Nanobody design against a Streptomyces crystallin domain protein

The target is the Streptomyces killer toxin-like beta/gamma crystallin domain-containing protein.

Target sequence: MKLNRYLSTVGTAAVLLTGMGSAPAQAQDYGFGCINPGGAAIYTVCEMGIHLGGGESVEVDLHESGGYPVHVCVEPAGGGWDLGCAWMVPGSRAKVATNTTGYTRSVQLIVDTNALVDVRVAGVYRKVA

Starting nanobody, numbered sequentially along the chain: EVQLVESGGGLVQAGESLRLSCAASGSIGSFLDMGWYRQPPGKQREGVAAIFSDGSTQYAESVKGRFAISKANAKNTVYLQMNSLRPEDTAVYYCKVMLPSPRYWGQGTQVTVSS

Predicted structure:
Amino acid sequence: MKLNRYLSTVGTAAVLLTGMGSAPAQAQDYGFGCINPGGAAIYTVCEMGIHLGGGESVEVDLHESGGYPVHVCVEPAGGGWDLGCAWMVPGSRAKVATNTTGYTRSVQLIVDTNALVDVRVAGVYRKVA
Amino acid sequence: EVQLVESGGGLVQAGESLRLSCAASGSIGSFLDMGWYRQPPGKQREGVAAIFSDGSTQYAESVKGRFAISKANAKNTVYLQMNSLRPEDTAVYYCKVMLPSPRYWGQGTQVTVSS
Repeated sequence: MKLNRYLSTVGTAAVLLTGMGSAPAQAQDYGFGCINPGGAAIYTVCEMGIHLGGGESVEVDLHESGGYPVHVCVEPAGGGWDLGCAWMVPGSRAKVATNTTGYTRSVQLIVDTNALVDVRVAGVYRKVA
Repeated sequence: EVQLVESGGGLVQAGESLRLSCAASGSIGSFLDMGWYRQPPGKQREGVAAIFSDGSTQYAESVKGRFAISKANAKNTVYLQMNSLRPEDTAVYYCKVMLPSPRYWGQGTQVTVSS
């Protein structure tokens, strides 16, 4: 039941970093890290409990993915249809999803790969208007 | 937009071979990787083989040396050659294609290996 397969990157501890003074709207960068287990058919939840206001988007800077491109998606908390996805490589930035509703939604950040080896994924996300 | 069609499954005897195909419509040639997965009866879907855009391949330990994944870009098709089949290879086999956006699964093809 625990997300131990997402081990050292469960980063529940470290992912809540304050930003380094980024955008004018003072978007805060949050670190995330996780391991997508090799051979698993299901995606990995890398960050939970993201409260995304109406009209806000999740933007991701991908820092590491073990040499593999990864599918980064944002979906409702607990699963469901993705709000959006991006195919990302390290060093890339993408606006992954936008909350097009008029109310705040609880969402989560997930990653997926076809690799049969564990893939360490790390980066930062931020909420932008 | 992209459709994946698996074929080539069936009923075979242990020790025989099958070749599965996964044909994709659309811009498969720009995909970054494709994978074969299987779901044995009563079990969770598990990865079997993967092929990446650089041509490198990976295999689950249980199939290494018996299965081979390959790709025919001109046909937008990925193959899984399955040799020396065993009853424990019985499963529904699925392909999964990772495109720039989004990812796609096929509907599956049944492989049954009897003693």

All structures here are predicted, and each binding outcome is computed from the modelled interface rather than measured.

The first variant changes the binder's CDR1, leucine 32 to aspartate and methionine 34 to valine, and is predicted to bind better. Leu32 packs against the target's Trp87, whereas aspartate finds no consistent partner. Val34, like the methionine, only grazes the target's Asn114. These contacts do not explain the gain. The variant becomes the current lead.

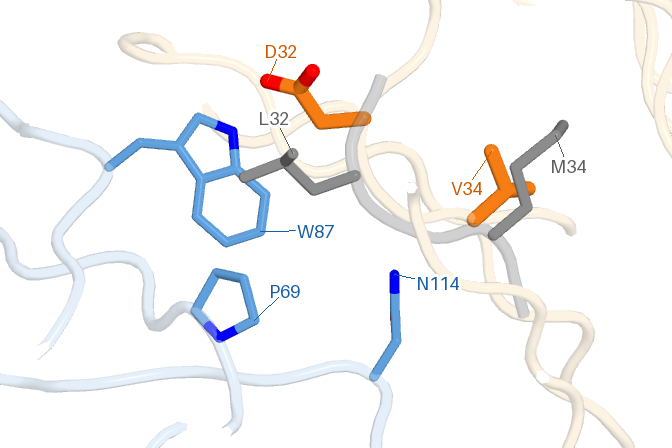
Leucine 32 to aspartate and methionine 34 to valine near target Pro69, Trp87 and Asn114, with old side chains gray, new ones orange and target residues blue. The close-ups each come from a single predicted structure, whose polar contacts are dashed; the text goes by what most predictions agree on, which may be fewer bonds.

Valine 34 to leucine with glycine 35 to glutamine is predicted to bind far worse. In the current lead, both positions lie at the edge of contact with the target's Asn114. The variant has no reliable modelled pose, so its contacts are unknown. One possibility is that the site has little room for a side chain at position 35. Neither substitution is kept.

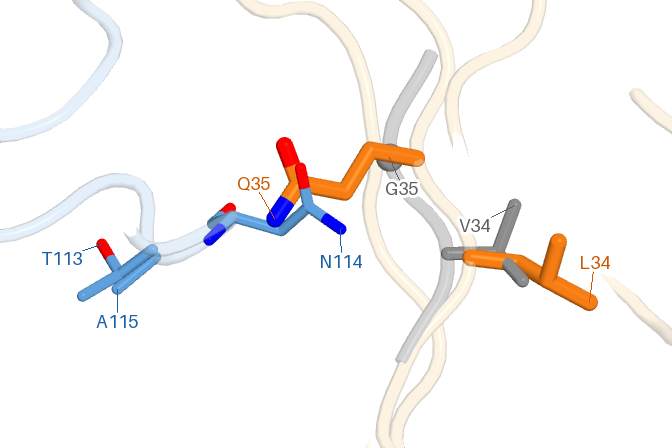
Valine 34 to leucine and glycine 35 to glutamine, laid onto the earlier pose near target Thr113, Asn114 and Ala115.

In CDR2, alanine 50 to proline and phenylalanine 52 to methionine give a variant predicted to bind worse. Pro50 keeps alanine's packing on the target's Asn114 and adds Leu116. Met52 still meets Asn114 and Ala115 but loses Tyr68, which may prefer an aromatic neighbor. Hydrogen bonds from the binder's Asp33, Gln58 and Lys96 also disappear, and the current lead stays.

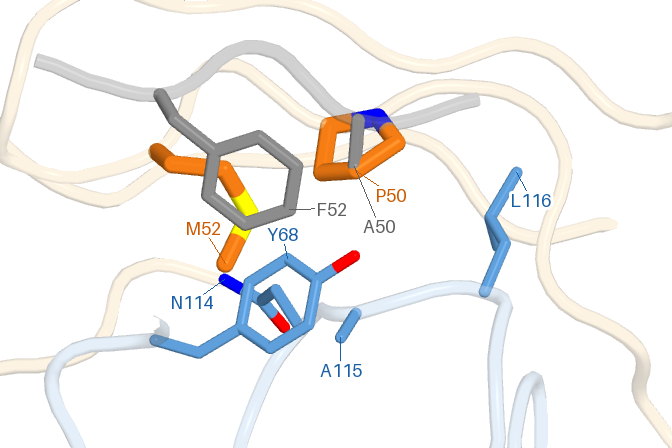
Alanine 50 to proline and phenylalanine 52 to methionine beside target Tyr68, Asn114, Ala115 and Leu116.

With alanine 50 to glutamine and lysine 96 to tyrosine, predicted binding is far worse, and no dependable pose emerges. In the current lead, Ala50 rests on the target's Asn114, while Lys96 in CDR3 forms a salt bridge with Asp112 and hydrogen bonds to the backbone of Thr113. Tyrosine cannot supply that charge, and glutamine may crowd the alanine's place. Both are dropped.

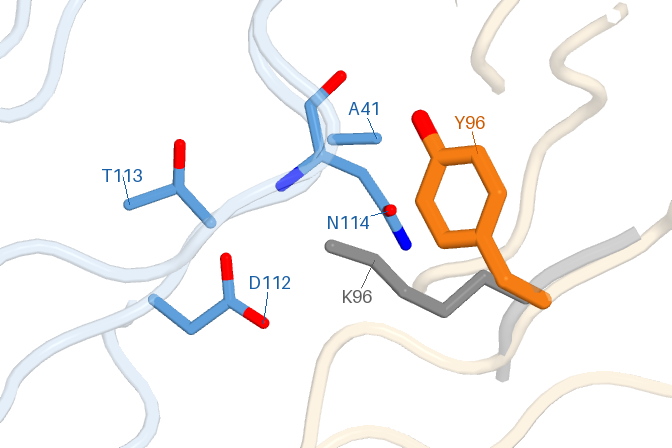
Lysine 96 to tyrosine, laid onto the earlier pose near target Ala41, Asp112, Thr113 and Asn114.

Aspartate 32 to isoleucine plus glutamine 58 to tyrosine is predicted to bind far worse than the current lead. Ile32 restores packing on the target's Trp87. In CDR2, Tyr58 packs on the target's Tyr68 and Leu116 as glutamine does, but loses the hydrogen bonds to Tyr68 and the Leu116 backbone. The binder's Asp33 also loses its backbone bond to Asn114. The missing polar contacts are the likelier cost, and the pair is discarded.

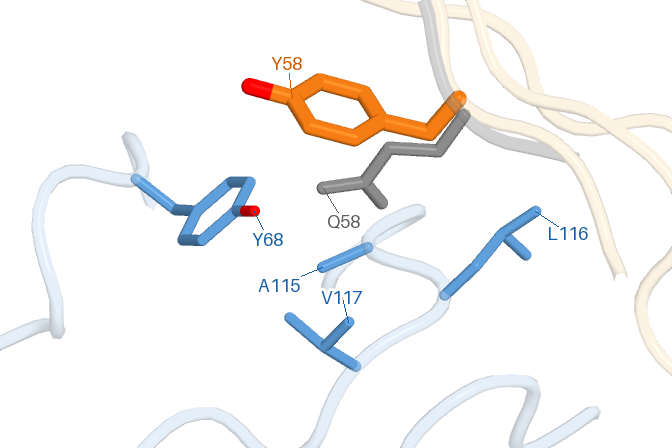
Glutamine 58 to tyrosine beside target Tyr68, Ala115, Leu116 and Val117.

The variant with aspartate 32 to leucine and proline 100 to arginine is predicted to bind better. Leu32 again packs on the target's Trp87. In CDR3, position 100 trades a backbone hydrogen bond to the target's His71 for a backbone-to-backbone bond with Trp87. Unlike proline, arginine has a backbone NH to donate, which may matter more than its charge. The binder's Asp33 gains a hydrogen bond to Trp87, and Ser101 gains one to the backbone of the target's Cys85. Both substitutions enter the current lead.

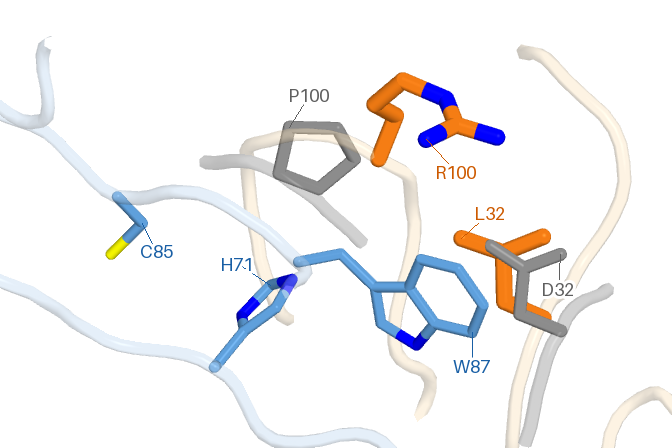
Aspartate 32 to leucine and proline 100 to arginine near target His71, Cys85 and Trp87.

Glycine 35 to leucine together with arginine 100 to leucine is predicted to bind far worse, with no trustworthy pose. Leucine could in principle keep the backbone bond that Arg100 makes to the target's Trp87. Suspicion therefore falls more on added bulk at position 35, next to the target's Asn114, though the effects are not separated. The current lead is unchanged.

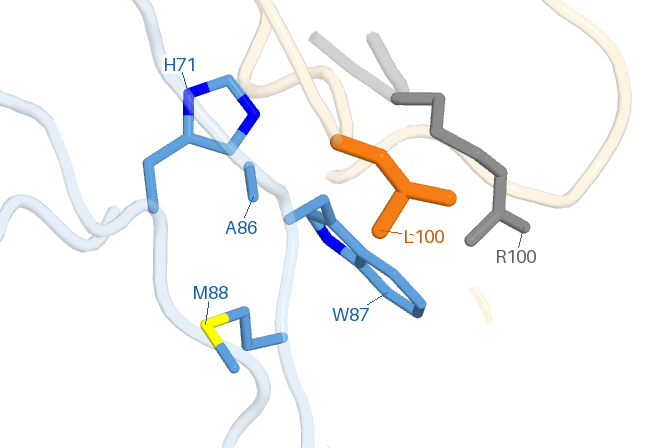
Arginine 100 to leucine, laid onto the earlier pose near target His71, Ala86, Trp87 and Met88.

Predicted binding is worse for methionine 98 to serine with arginine 100 to histidine. In CDR3, Met98 lies across the target's His71, Asp112, Thr113 and Asn114, while the short serine only skims this surface. His100 preserves the backbone bond to the target's Trp87, and the binder's Asp33 gains a bond to Asn114. Lost methionine packing is the most plausible cause, and neither substitution is retained.

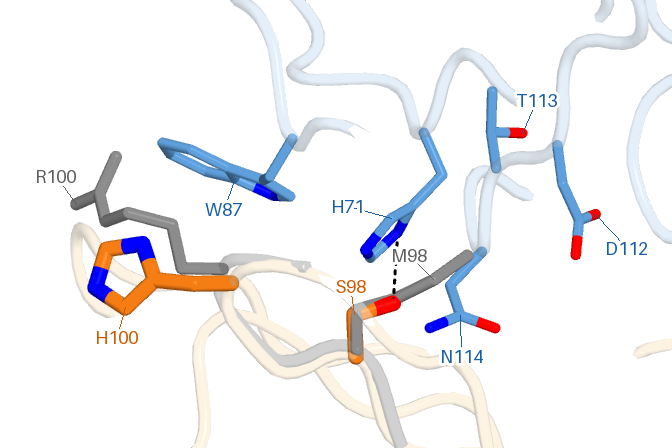
Methionine 98 to serine and arginine 100 to histidine among target His71, Trp87, Asp112, Thr113 and Asn114.

Glutamine 58 to isoleucine and arginine 100 to asparagine yield a variant predicted to bind far worse. Asn100 holds the backbone bond to the target's Trp87. Ile58 packs on the target's Ala115 and Leu116, but gives up Tyr68 and both of glutamine's hydrogen bonds. As with tyrosine at this position, packing appears to be a poor replacement for the amide. The current lead stands.

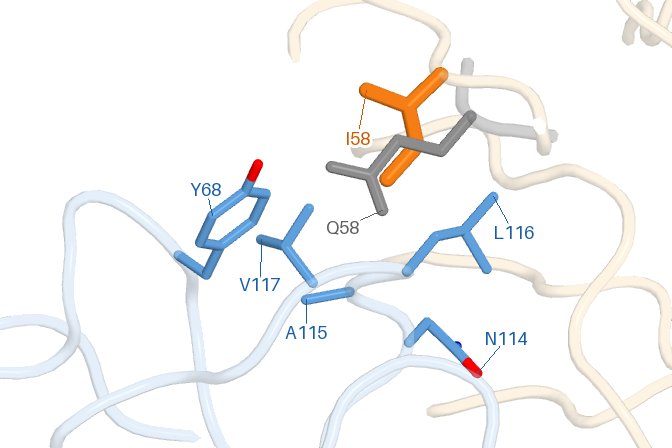
Glutamine 58 to isoleucine beside target Tyr68, Asn114, Ala115, Leu116 and Val117.

Combining leucine 32 to serine with serine 101 to aspartate gives worse predicted binding. Ser32 still contacts the target's Trp87, but Asp101 loses the hydrogen bond to the Cys85 backbone and only brushes His71. The binder's Asp33 and Arg100 lose their bonds to Trp87, and Leu99 loses its bond to His71. A negative charge near the target's Asp82 may unsettle CDR3. The variant is set aside.

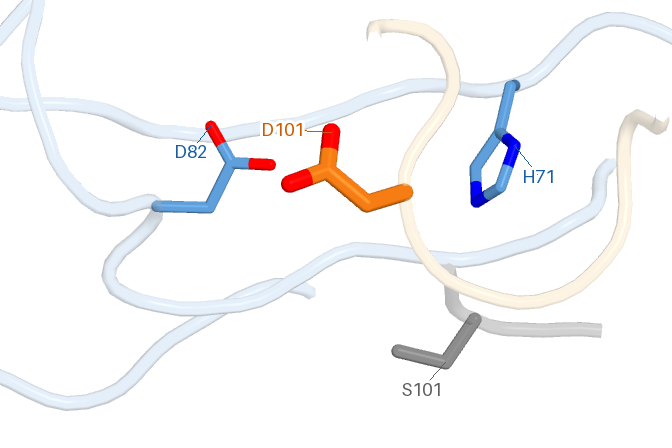
Serine 101 to aspartate near target His71 and Asp82, with the old binder laid onto the new pose.

Lysine 96 to threonine with arginine 100 to glutamine is predicted to bind worse. Threonine is short and neutral, and the bonds from position 96 to the target's Asp112, Thr113 and Asn114 all vanish. Gln100 packs on the target's Trp81 instead of bonding to the Trp87 backbone. The binder's Asp33 and Ser101 also lose their bonds to Trp87 and Cys85. Either substitution could contribute, and neither is carried forward.

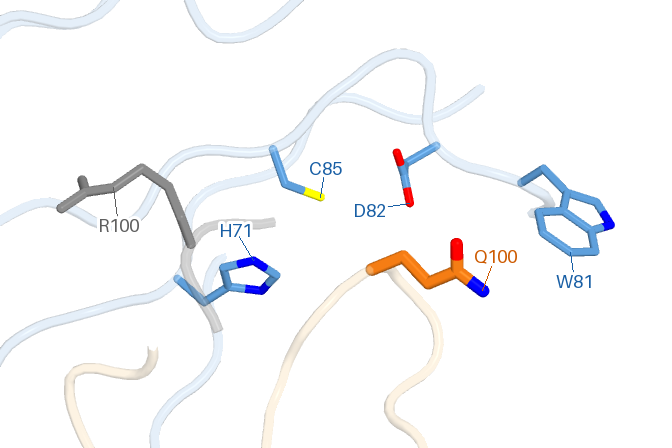
Arginine 100 to glutamine near target His71, Trp81, Asp82 and Cys85, with the old binder laid onto the new pose.

For serine 53 to proline and proline 102 to tyrosine, the prediction is better binding. In CDR2, the nonpolar ring of Pro53 packs on the target's Trp87, which serine hardly reaches. In CDR3, Tyr102 makes a backbone hydrogen bond to the target's His71 that proline does not. The binder's Asp33 gains a bond to Asn114, and Arg103 now packs on the target's Cys73. These gains seem to outweigh losing the Ser101 bond to Cys85 and the Phe52 packing on Asn114. This variant becomes the current lead.

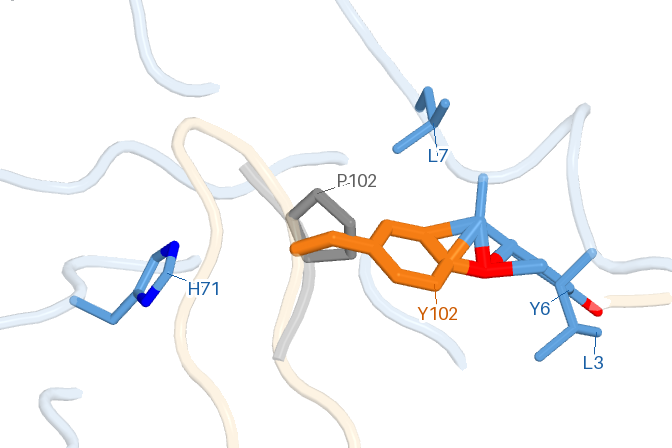
Proline 102 to tyrosine with target Leu3, Tyr6, Leu7 and His71, and the old binder laid onto the new pose.

Tyrosine 59 to tryptophan with lysine 96 to threonine is predicted to bind far worse. Either aromatic residue at position 59 makes only marginal contact with the target's Leu116. Thr96 again forfeits the Asp112 salt bridge and the bonds to Thr113 and Asn114. The pose shifts, and the binder's Asp33, Tyr37 and Arg45 each lose a contact. The repeated losses suggest that Lys96 helps anchor the binder, and it stays in the current lead.

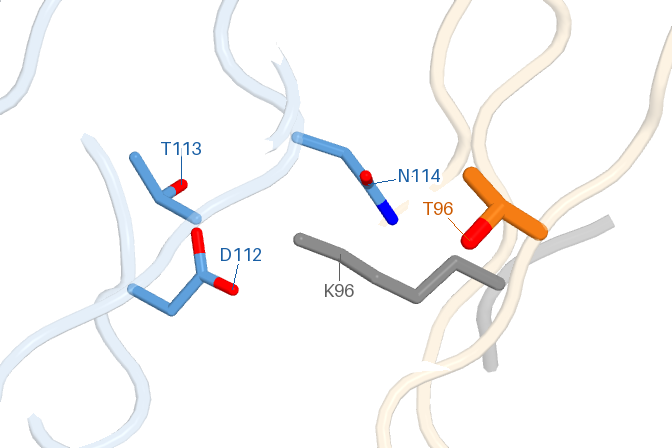
Lysine 96 to threonine beside target Asp112, Thr113 and Asn114.

Tyrosine 102 to alanine plus arginine 103 to lysine leaves predicted binding about the same. Ala102 loses the backbone bond to the target's His71. Arg103 forms salt bridges with the target's Asp82 and Asp112 and packs on His71 and Cys73, whereas lysine keeps only Asp112 and His71. That remaining charge pair may be enough, and the tyrosine ring appears dispensable. The current lead is retained.

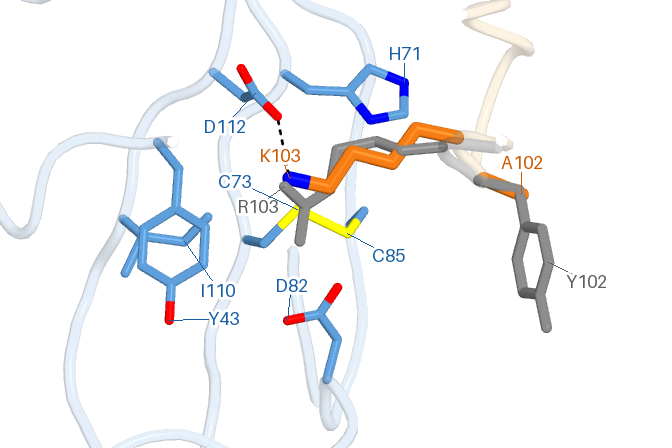
Tyrosine 102 to alanine and arginine 103 to lysine near target His71, Cys73, Asp82 and Asp112.

The pairing of glycine 35 to threonine and arginine 103 to methionine is predicted to bind far worse. Uncharged Met103 loses both salt bridges and has little contact with the target's His71 and Asp112. Thr35 packs on the target's Asn114 and bonds to its backbone, but the binder's Tyr37 and Ala50 lose their own contacts with that residue. Threonine may displace existing partners, compounding the lost charge. Both substitutions are dropped.

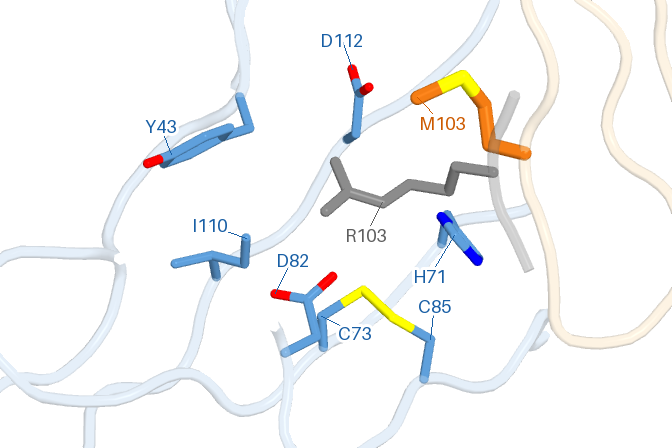
Arginine 103 to methionine near target His71, Cys73, Asp82 and Asp112.

Leucine 99 to tyrosine with serine 101 to phenylalanine makes little difference to predicted binding. Position 99 bonds to the target's His71 through its backbone, which tyrosine does as well as leucine. Phe101, like serine in the current lead, sits at the fringe of the target's His71 and Cys85. Neither ring adds appreciable contact, and neither is adopted.

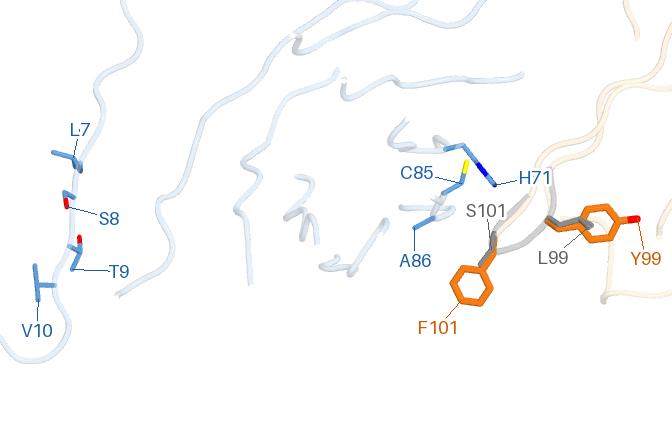
Leucine 99 to tyrosine and serine 101 to phenylalanine, with target residues including His71, Cys85 and Ala86.

Aspartate 33 to tyrosine with serine 101 to leucine is predicted to bind far worse. Leu101 remains peripheral. Tyr33 keeps its backbone bond to the target's Asn114, but replaces aspartate's side-chain hydrogen bonds to Trp87 and Asn114 with packing. The binder's Tyr37, Phe52 and Gln58 each lose a contact, although Pro53 and Lys96 gain some. Since a bulky residue at position 101 seems tolerated, losing the small polar Asp33 is the likelier cause. The variant is not kept.

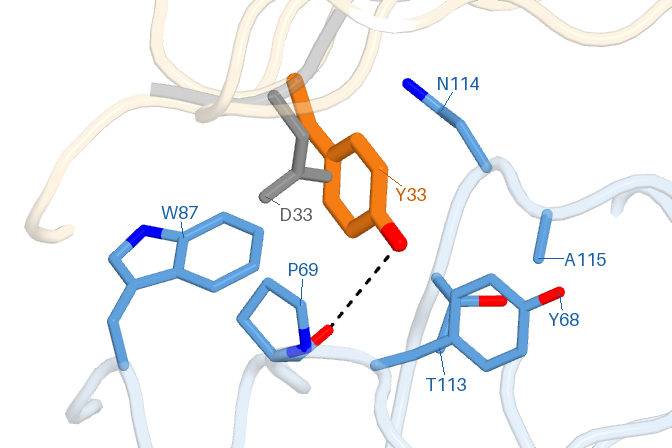
Aspartate 33 to tyrosine among target Tyr68, Pro69, Trp87, Thr113, Asn114 and Ala115.

The best design overall is the current lead, which has a confidently modelled interface and is predicted to bind far better than the start. It carries methionine 34 to valine, serine 53 to proline, proline 100 to arginine and proline 102 to tyrosine, with Leu32 restored.

Final nanobody: EVQLVESGGGLVQAGESLRLSCAASGSIGSFLDVGWYRQPPGKQREGVAAIFPDGSTQYAESVKGRFAISKANAKNTVYLQMNSLRPEDTAVYYCKVMLRSYRYWGQGTQVTVSS

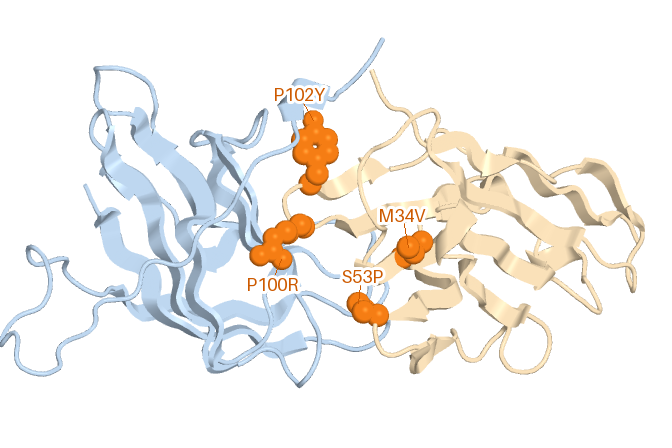
The final complex, with the target pale blue, the binder pale orange and side chains that differ from the start as orange spheres.

Against this target, the predictions favor a binder that surrounds Asp112, Thr113 and Asn114 with charged and polar partners. That means lysine at binder position 96, arginine or lysine at 103, and aspartate at 33, with Met98 packing alongside. The target's Tyr68 and Leu116 are best met by the amide of Gln58, with the aromatic Phe52 also against Tyr68. The target's Trp87 takes packing from Leu32 and Pro53, and it and His71 accept backbone contacts from CDR3, where side chains at 99, 101 and 102 have some freedom. In the binder's framework, Tyr37, Arg45, Gly47 and Trp105 hold the target loop containing Gly39 and Ala41.

The predictions disfavor any of the tested side chains in place of Gly35, larger residues at 50, a short residue at 98, an acid at 101, loss of positive charge at 96 or 103, and trading the hydrogen bonds at 33 or 58 for bulk. Because every variant carries two substitutions, these preferences for single positions remain inferences.